The target was PTS sugar transporter subunit IIA from Vibrionaceae.

Target sequence: MVIQISGGRVIATMHEVMVKLQENRATLQAQVDDISILAAAKMLVVSGGSINWSISLETDENVQALSDATGIAAKE

Starting nanobody: EVQLLESGGGEVQPGGSLRLSCAASGFTFSSYLMSWYRQAPGKQREWVSTIITEEYTMYAESVKGRFTISRDNAKNTLYLQMSSLRAEDTAVYYCARDNPRLFVAGGQSGDVWGQGTLVTVKP

Modelled complex:
């Protein structure tokens, strides 16, 4: 599943999420066990690894698409 | 116009507690991630903690279990409750505004910074 965001894209499967950032030519990666999806804030949050990070998903549509692709339920 | 103002620093004994506050103005406070950083004399500024929402917080390993970050969006105020303080916690503590579009813990991603408040842990 590929989800477009400002400045890059989110690539999601049942196993992992990758965020590719155009500006930096950088890739952020997380296992789905380490992610949280915040519906109200419209954010992907990654914690539990050695590096914690977050990005805006911008829209409710992107929140739902990420939740569907990963099997991780969005929280409020 | 955008401003962050820290307060609550001071001297404390090892094992003591302090609560830092950061008053924010000039922007929609609830729309941003807020962070605390600290800088000890002669060292690089280091990331301490970030809050996304009241439920979603991140901590540097060195402070996990001892510090609690919180925010009051109605009062535009960020807090850091520090407990079990140690000599190595002595530093100037800075409040920072972080961009919700992308945040990486441990980086220096803040775009607005306060002037800092000094915390000294003395024997």
């Amino acid at each position: 599943m590929v989800i477009q965001i400002s400045g890059g894209r989110v690539i999601a499967t049942m196993h992992e999420v990758m965020v590719k950032l155009q500006e930096n030519r950088a890739t952020l990666q997380a296992q789905v066990d380490d992610i949280s999806i915040l519906a109200a804030a419209k954010m992907l949050v990654v914690s539990g690894g050695s590096i914690n990070w977050s990005i805006s998903l911008e829209t409710d549509e992107n929140v739902q698409a990420l939740s569907d692709a990963t099997g991780i339920a969005a929280k409020e | 116009e955008v401003q962050l103002l820290e307060s609550g620093g001071g001297e404390v004994q090892p094992g003591g507690s302090l609560r830092l506050s950061c008053a924010a103005s000039g922007f929609t406070f609830s729309s941003y991630l807020m962070s605390w950083y600290r800088q000890a004399p002669g060292k690089q500024r280091e990331w301490v903690s970030t809050i996304i929402t009241e439920e979603y917080t991140m901590y540097a390993e060195s402070v996990k279990g001892r510090f609690t970050i919180s925010r009051d969006n109605a009062k535009n105020t960020l807090y850091l409750q520090m407990s079990s303080l140690r000599a190595e916690d002595t530093a100037v503590y800075y409040c920072a505004r972080d961009n919700p579009r992308l945040f990486v813990a441990g980086g220096q991603s803040g775009d607005v910074w306060g002037q800092g408040t000094l915390v000294t842990v003395k024997p």

Every structure and binding outcome here was predicted by computer, and none was measured in an experiment.

The first design, with P100A and L102V in the binder's CDR3 loop (numbered sequentially along the chain), showed about the same predicted binding as the start. Alanine kept proline's backbone hydrogen bond with target S56, while valine still touched target L21 and added I55. The start remained the working design.

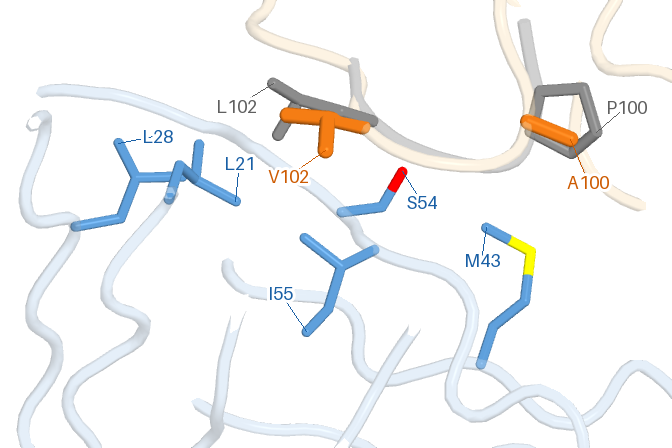
P100A and L102V near target L21, M43 and I55, with old side chains gray, new ones orange and target residues blue. Here and below, any dashes link polar atoms that lie close in one sampled model; the text follows the consensus of the predictions, so the two can differ.

With A105R in place, the binder was predicted to fall far short of the working design. This CDR3 alanine had nestled against target N52 and bonded to its backbone. The variant could not be placed reliably, perhaps because arginine was too large for that close approach.

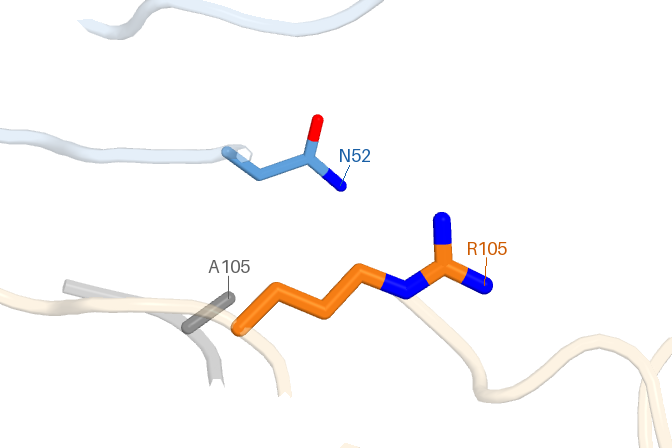
A105R beside target N52.

Grafting I52F and Y56L onto CDR2 greatly loosened the modelled grip. Binder I52 had rested on target V45, and Y56 on target S36 and L38. No dependable complex emerged to show which edit did the damage.

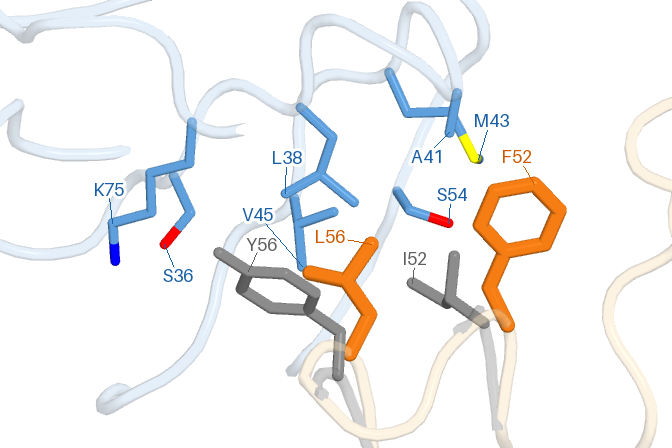
I52F and Y56L overlaid on the earlier pose, near target S36, L38 and V45.

Carrying M58L and V104I, the binder was expected to attach more firmly. In CDR2, position 58 traded target N52 for V45. In CDR3, valine had only grazed the target, whereas isoleucine reached its L28 and W53, so either edit may have buried more hydrophobic surface. Binder Y56 also gained target V45, and binder R101 formed a hydrogen bond to the backbone of target S6. Both edits were kept.

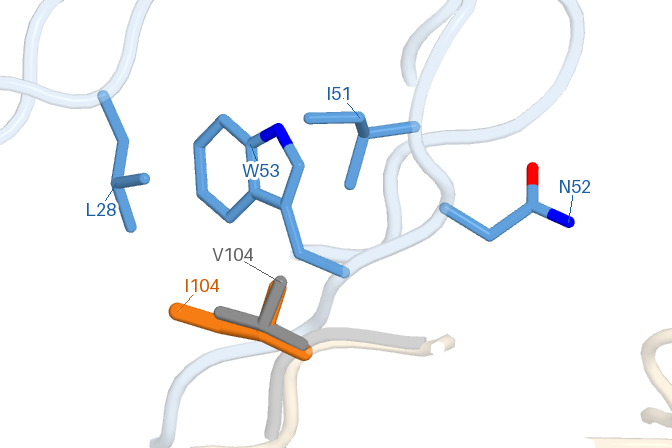
V104I among target L28, I51, N52 and W53.

The L102P and F103L variant showed far poorer predicted binding and had no convincing pose. Binder L102 had leaned on target I55, while F103 paired backbones with target S54. Proline lacks an amide hydrogen and restricts the chain, so it may have disrupted CDR3's alignment with that strand, though F103L could also have contributed.

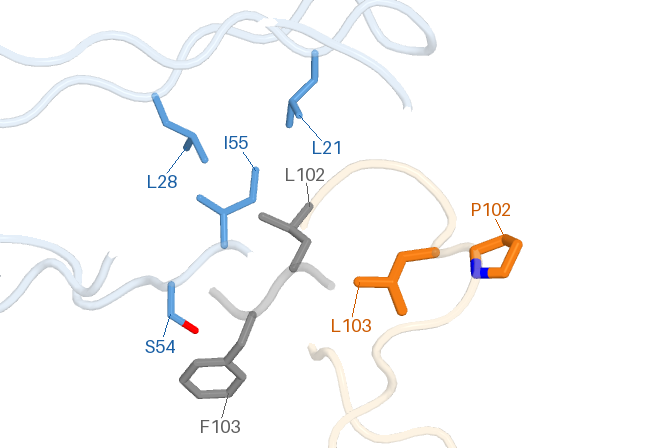
L102P and F103L overlaid on the earlier pose, near target L21, S54 and I55.

With Y59V in CDR2, the binder was predicted to outbind the working design, and the edit was carried forward. Both tyrosine and valine merely brushed target N52, but neighboring L58 of the binder now settled against it, suggesting an indirect benefit.

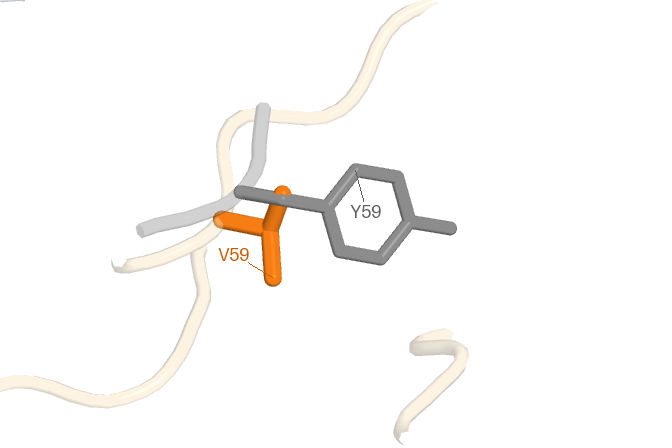
Y59V, with no target residue close enough to draw.

Adding L102T sharply weakened the computed grip and left the binding position uncertain. Leucine had lain against target L21 and I55. Threonine is shaped like valine, which the first design tolerated, so the likely problem was a hydroxyl group on a greasy patch.

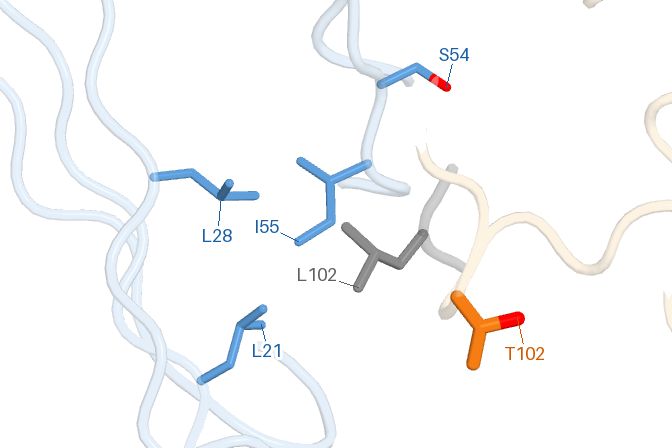
L102T overlaid on the earlier pose, near target L21 and I55.

Carrying Y56F and L102Y, the binder was expected to attach far less firmly. Binder Y56 had contacted target L38, and L102 target L21 and I55, but the new contacts could not be trusted. Tyrosine may have been too bulky at 102, although the pair left that untested.

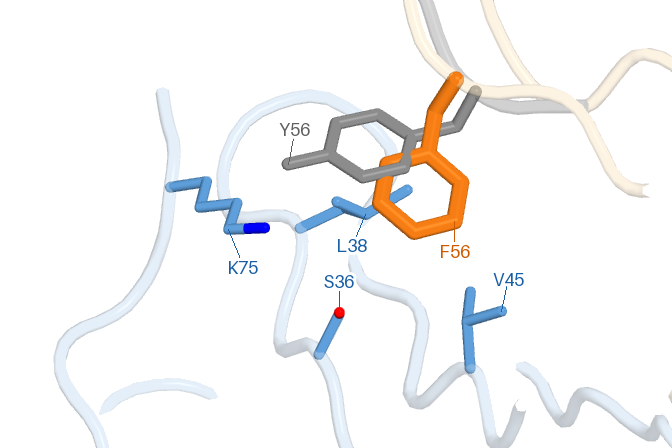
Y56F near target S36, L38 and V45.

The Y56F and F103Y variant showed much poorer predicted binding. Binder F56 kept target L38 and added S36 and V45, and Y103 retained the backbone bond with target S54. However, binder I104 lost target L28. Extra contacts at one position did not guarantee a better design.

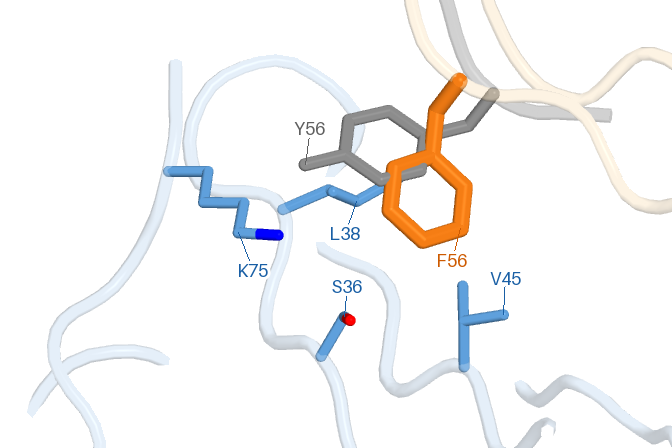
Y56F beside target S36, L38, V45 and K75.

With Y56W alone, the binder was predicted to trail the working design badly. Tyrosine had rested on target L38, and the tryptophan variant found no reliable placement. The double ring may have been more than this spot could hold.

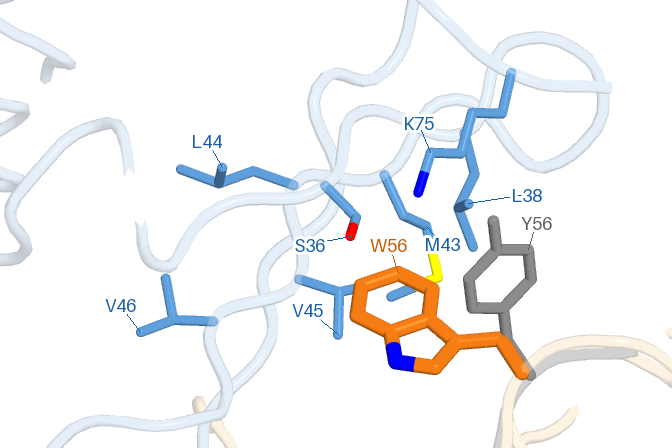
Y56W overlaid on the earlier pose, near target S36, L38 and V45.

Grafting I52T and Y56L onto the working design severely loosened its modelled grip, leaving no credible complex. Binder I52 had covered target M43 and V45, and Y56 target L38. Polar threonine probably suited that hydrophobic surface poorly, but Y56L may have shared the blame.

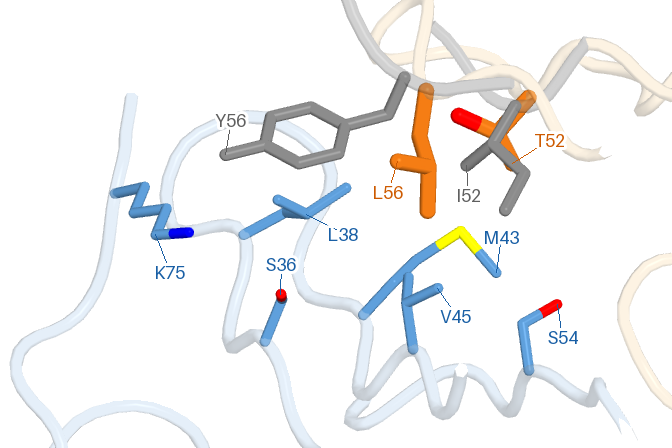
I52T and Y56L overlaid on the earlier pose, near target L38, M43 and V45.

Carrying P100E and L102R, the binder was expected to hold far more weakly, and its pose was unresolved. Proline had only skimmed target M43, I55 and S56, while leucine sat against target L21 and I55. Burying a charge is costly, making arginine the likelier, though unproven, culprit.

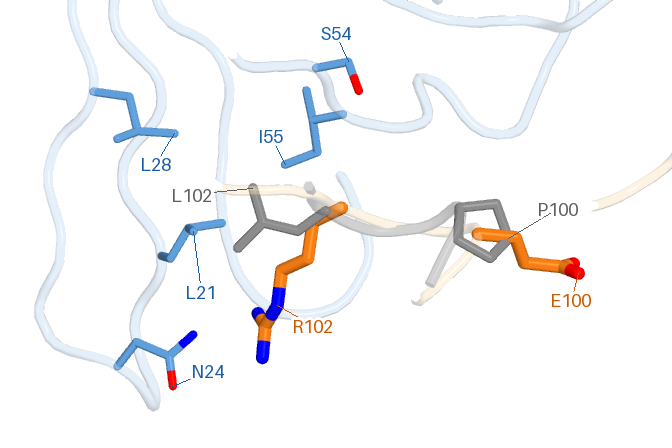
P100E and L102R near target L21, N24 and I55.

The V59A and F103Y variant showed far poorer computed binding. Alanine gave up a faint contact with target N52, and tyrosine kept the backbone bond with target S54. As in the earlier F103Y design, binder I104 came away from target L28. The added hydroxyl may have shifted CDR3, but neither design isolated it.

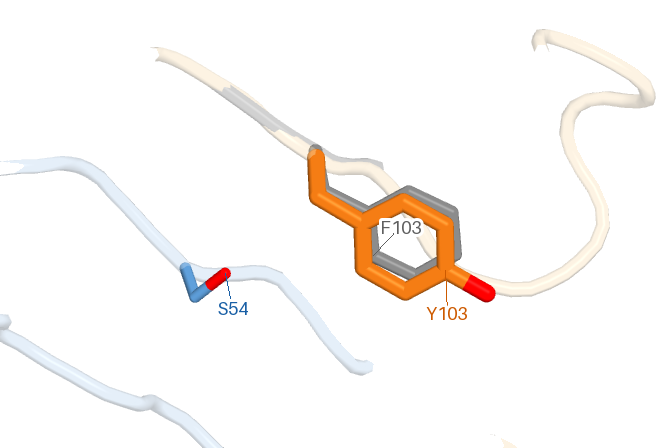
F103Y beside target S54.

With L58W in place, the binder was predicted to roughly match the working design. Leucine had touched target N52, and tryptophan added V45, W53 and a hydrogen bond to S47. Meanwhile, binder I52 lost target M43 and binder L102 lost target I55, plausibly cancelling the gains. Leucine stayed.

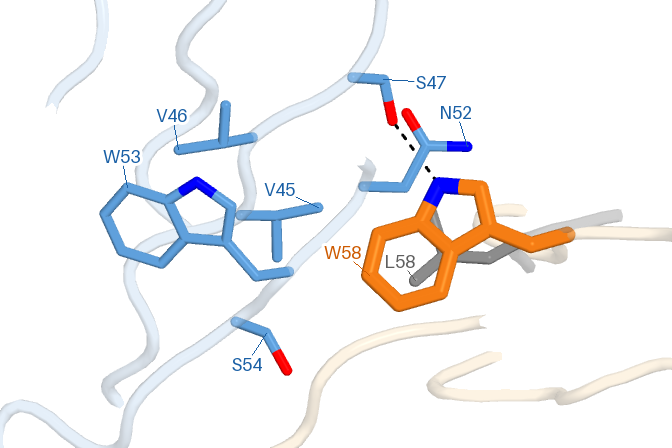
L58W among target V45, S47, N52 and W53.

Introducing I52F and R101A loosened the predicted grip. Phenylalanine added target L38 and S54 to M43 and V45, and alanine preserved the backbone bond with target S56. Binder L58 gained target S47, but binder I104 lost target L28. Either the larger ring or the missing arginine could have been responsible.

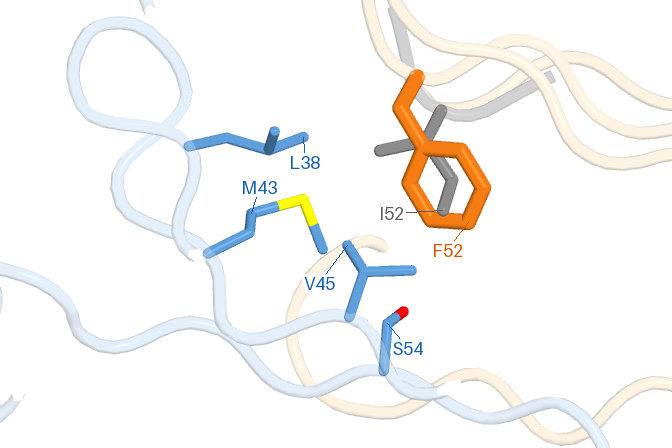
I52F among target L38, M43, V45 and S54.

Carrying R101D, the binder was expected to attach less firmly. The backbone bond with target S56 survived, while binder L58 slipped off target N52. The side chain therefore seemed to matter, perhaps because arginine could reach target S6 where shorter residues could not.

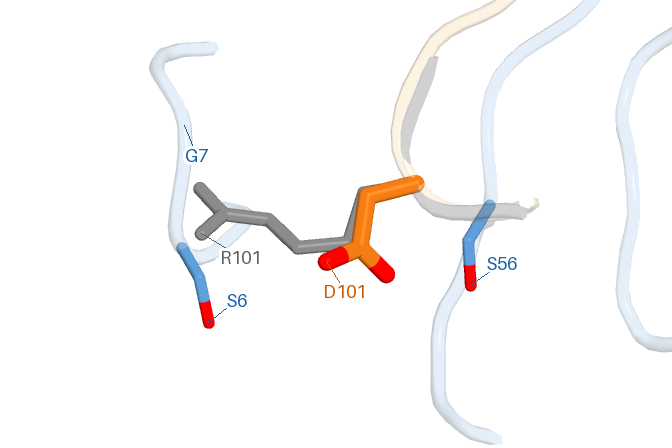
R101D near target S6, G7 and S56.

The L58K and F103D variant showed far poorer predicted binding, with no trustworthy structure. Leucine had contacted target N52, and phenylalanine had paired backbones with target S54. Both edits put charges where nonpolar side chains had been, and either might have disturbed the fit.

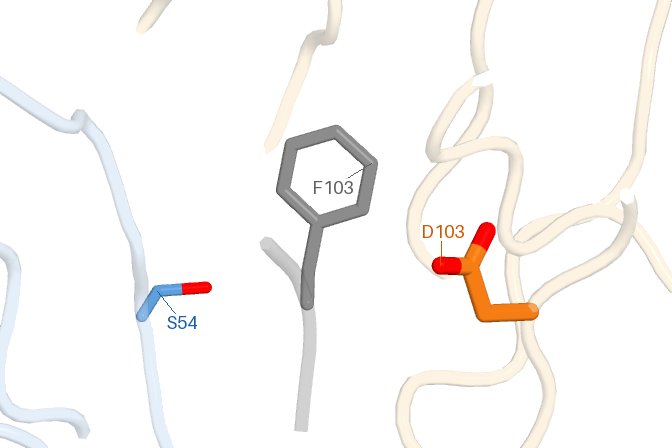
F103D overlaid on the earlier pose, beside target S54.

With G106N in CDR3, the binder was predicted to outperform the working design, so the edit was kept. Glycine had made no consistent contact, whereas asparagine reached target I51, and binder F103 gained target W53. Binder L58 lost target N52, and binder I104 lost target L28 and W53, so the contacts did not clearly explain the gain.

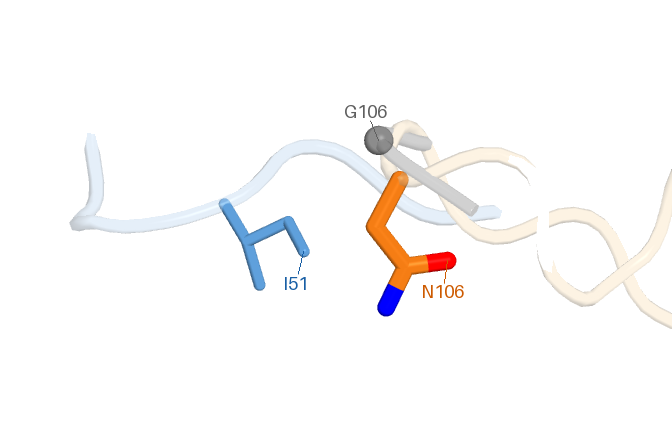
G106N beside target I51.

Grafting Y56T and L102I onto that design improved its modelled grip, and both edits were kept. Threonine retained target L38 while giving up tyrosine's contacts with S36 and V45, including a hydrogen bond to S36. Isoleucine touched target L21 as well as I55, possibly filling that patch better, though neither edit was tested alone. Binder L58 and I104 regained target N52 and L28, respectively, while binder L33, F103 and N106 let go of target M43, W53 and I51.

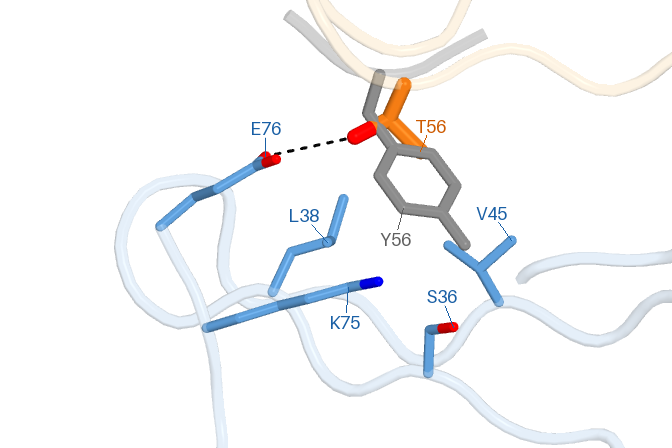
Y56T near target S36, L38 and V45.

This was the best design overall. It carried Y56T, M58L, Y59V, L102I, V104I and G106N, had a confidently modelled interface, and was predicted to bind far better than the start.

Final sequence: EVQLLESGGGEVQPGGSLRLSCAASGFTFSSYLMSWYRQAPGKQREWVSTIITEETTLVAESVKGRFTISRDNAKNTLYLQMSSLRAEDTAVYYCARDNPRIFIANGQSGDVWGQGTLVTVKP

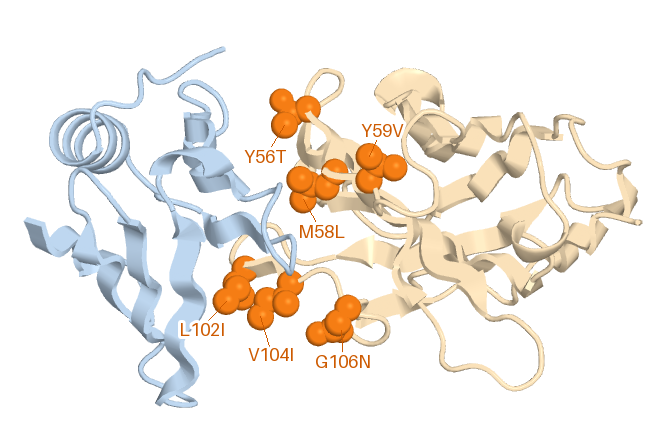
The final complex, with the target pale blue, the binder pale orange and side chains that differ from the start as orange spheres.

The predictions favored a CDR3 running alongside a target strand, with binder R101, F103 and A105 making backbone hydrogen bonds to target S56, S54 and N52. Between them, binder 102 and 104 did best with branched hydrophobic side chains, ending as isoleucines against target L21 and I55, and L28 and I51, respectively. Arginine, which reached target S6, was preferred at binder 101, phenylalanine at 103 and small alanine at 105.

In CDR2, the favored arrangement put binder I52 on target M43 and V45, T56 on target L38, and L58 on target V45 and N52, with framework W47 also against N52. Binder V59 and N106 helped despite little lasting contact. The clearest things to avoid in the binder were a polar residue at 102, tryptophan at 56, arginine at 105 and, less severely, aspartate at 101. Every replacement of I52 or F103 also lowered predicted binding, though always alongside another edit.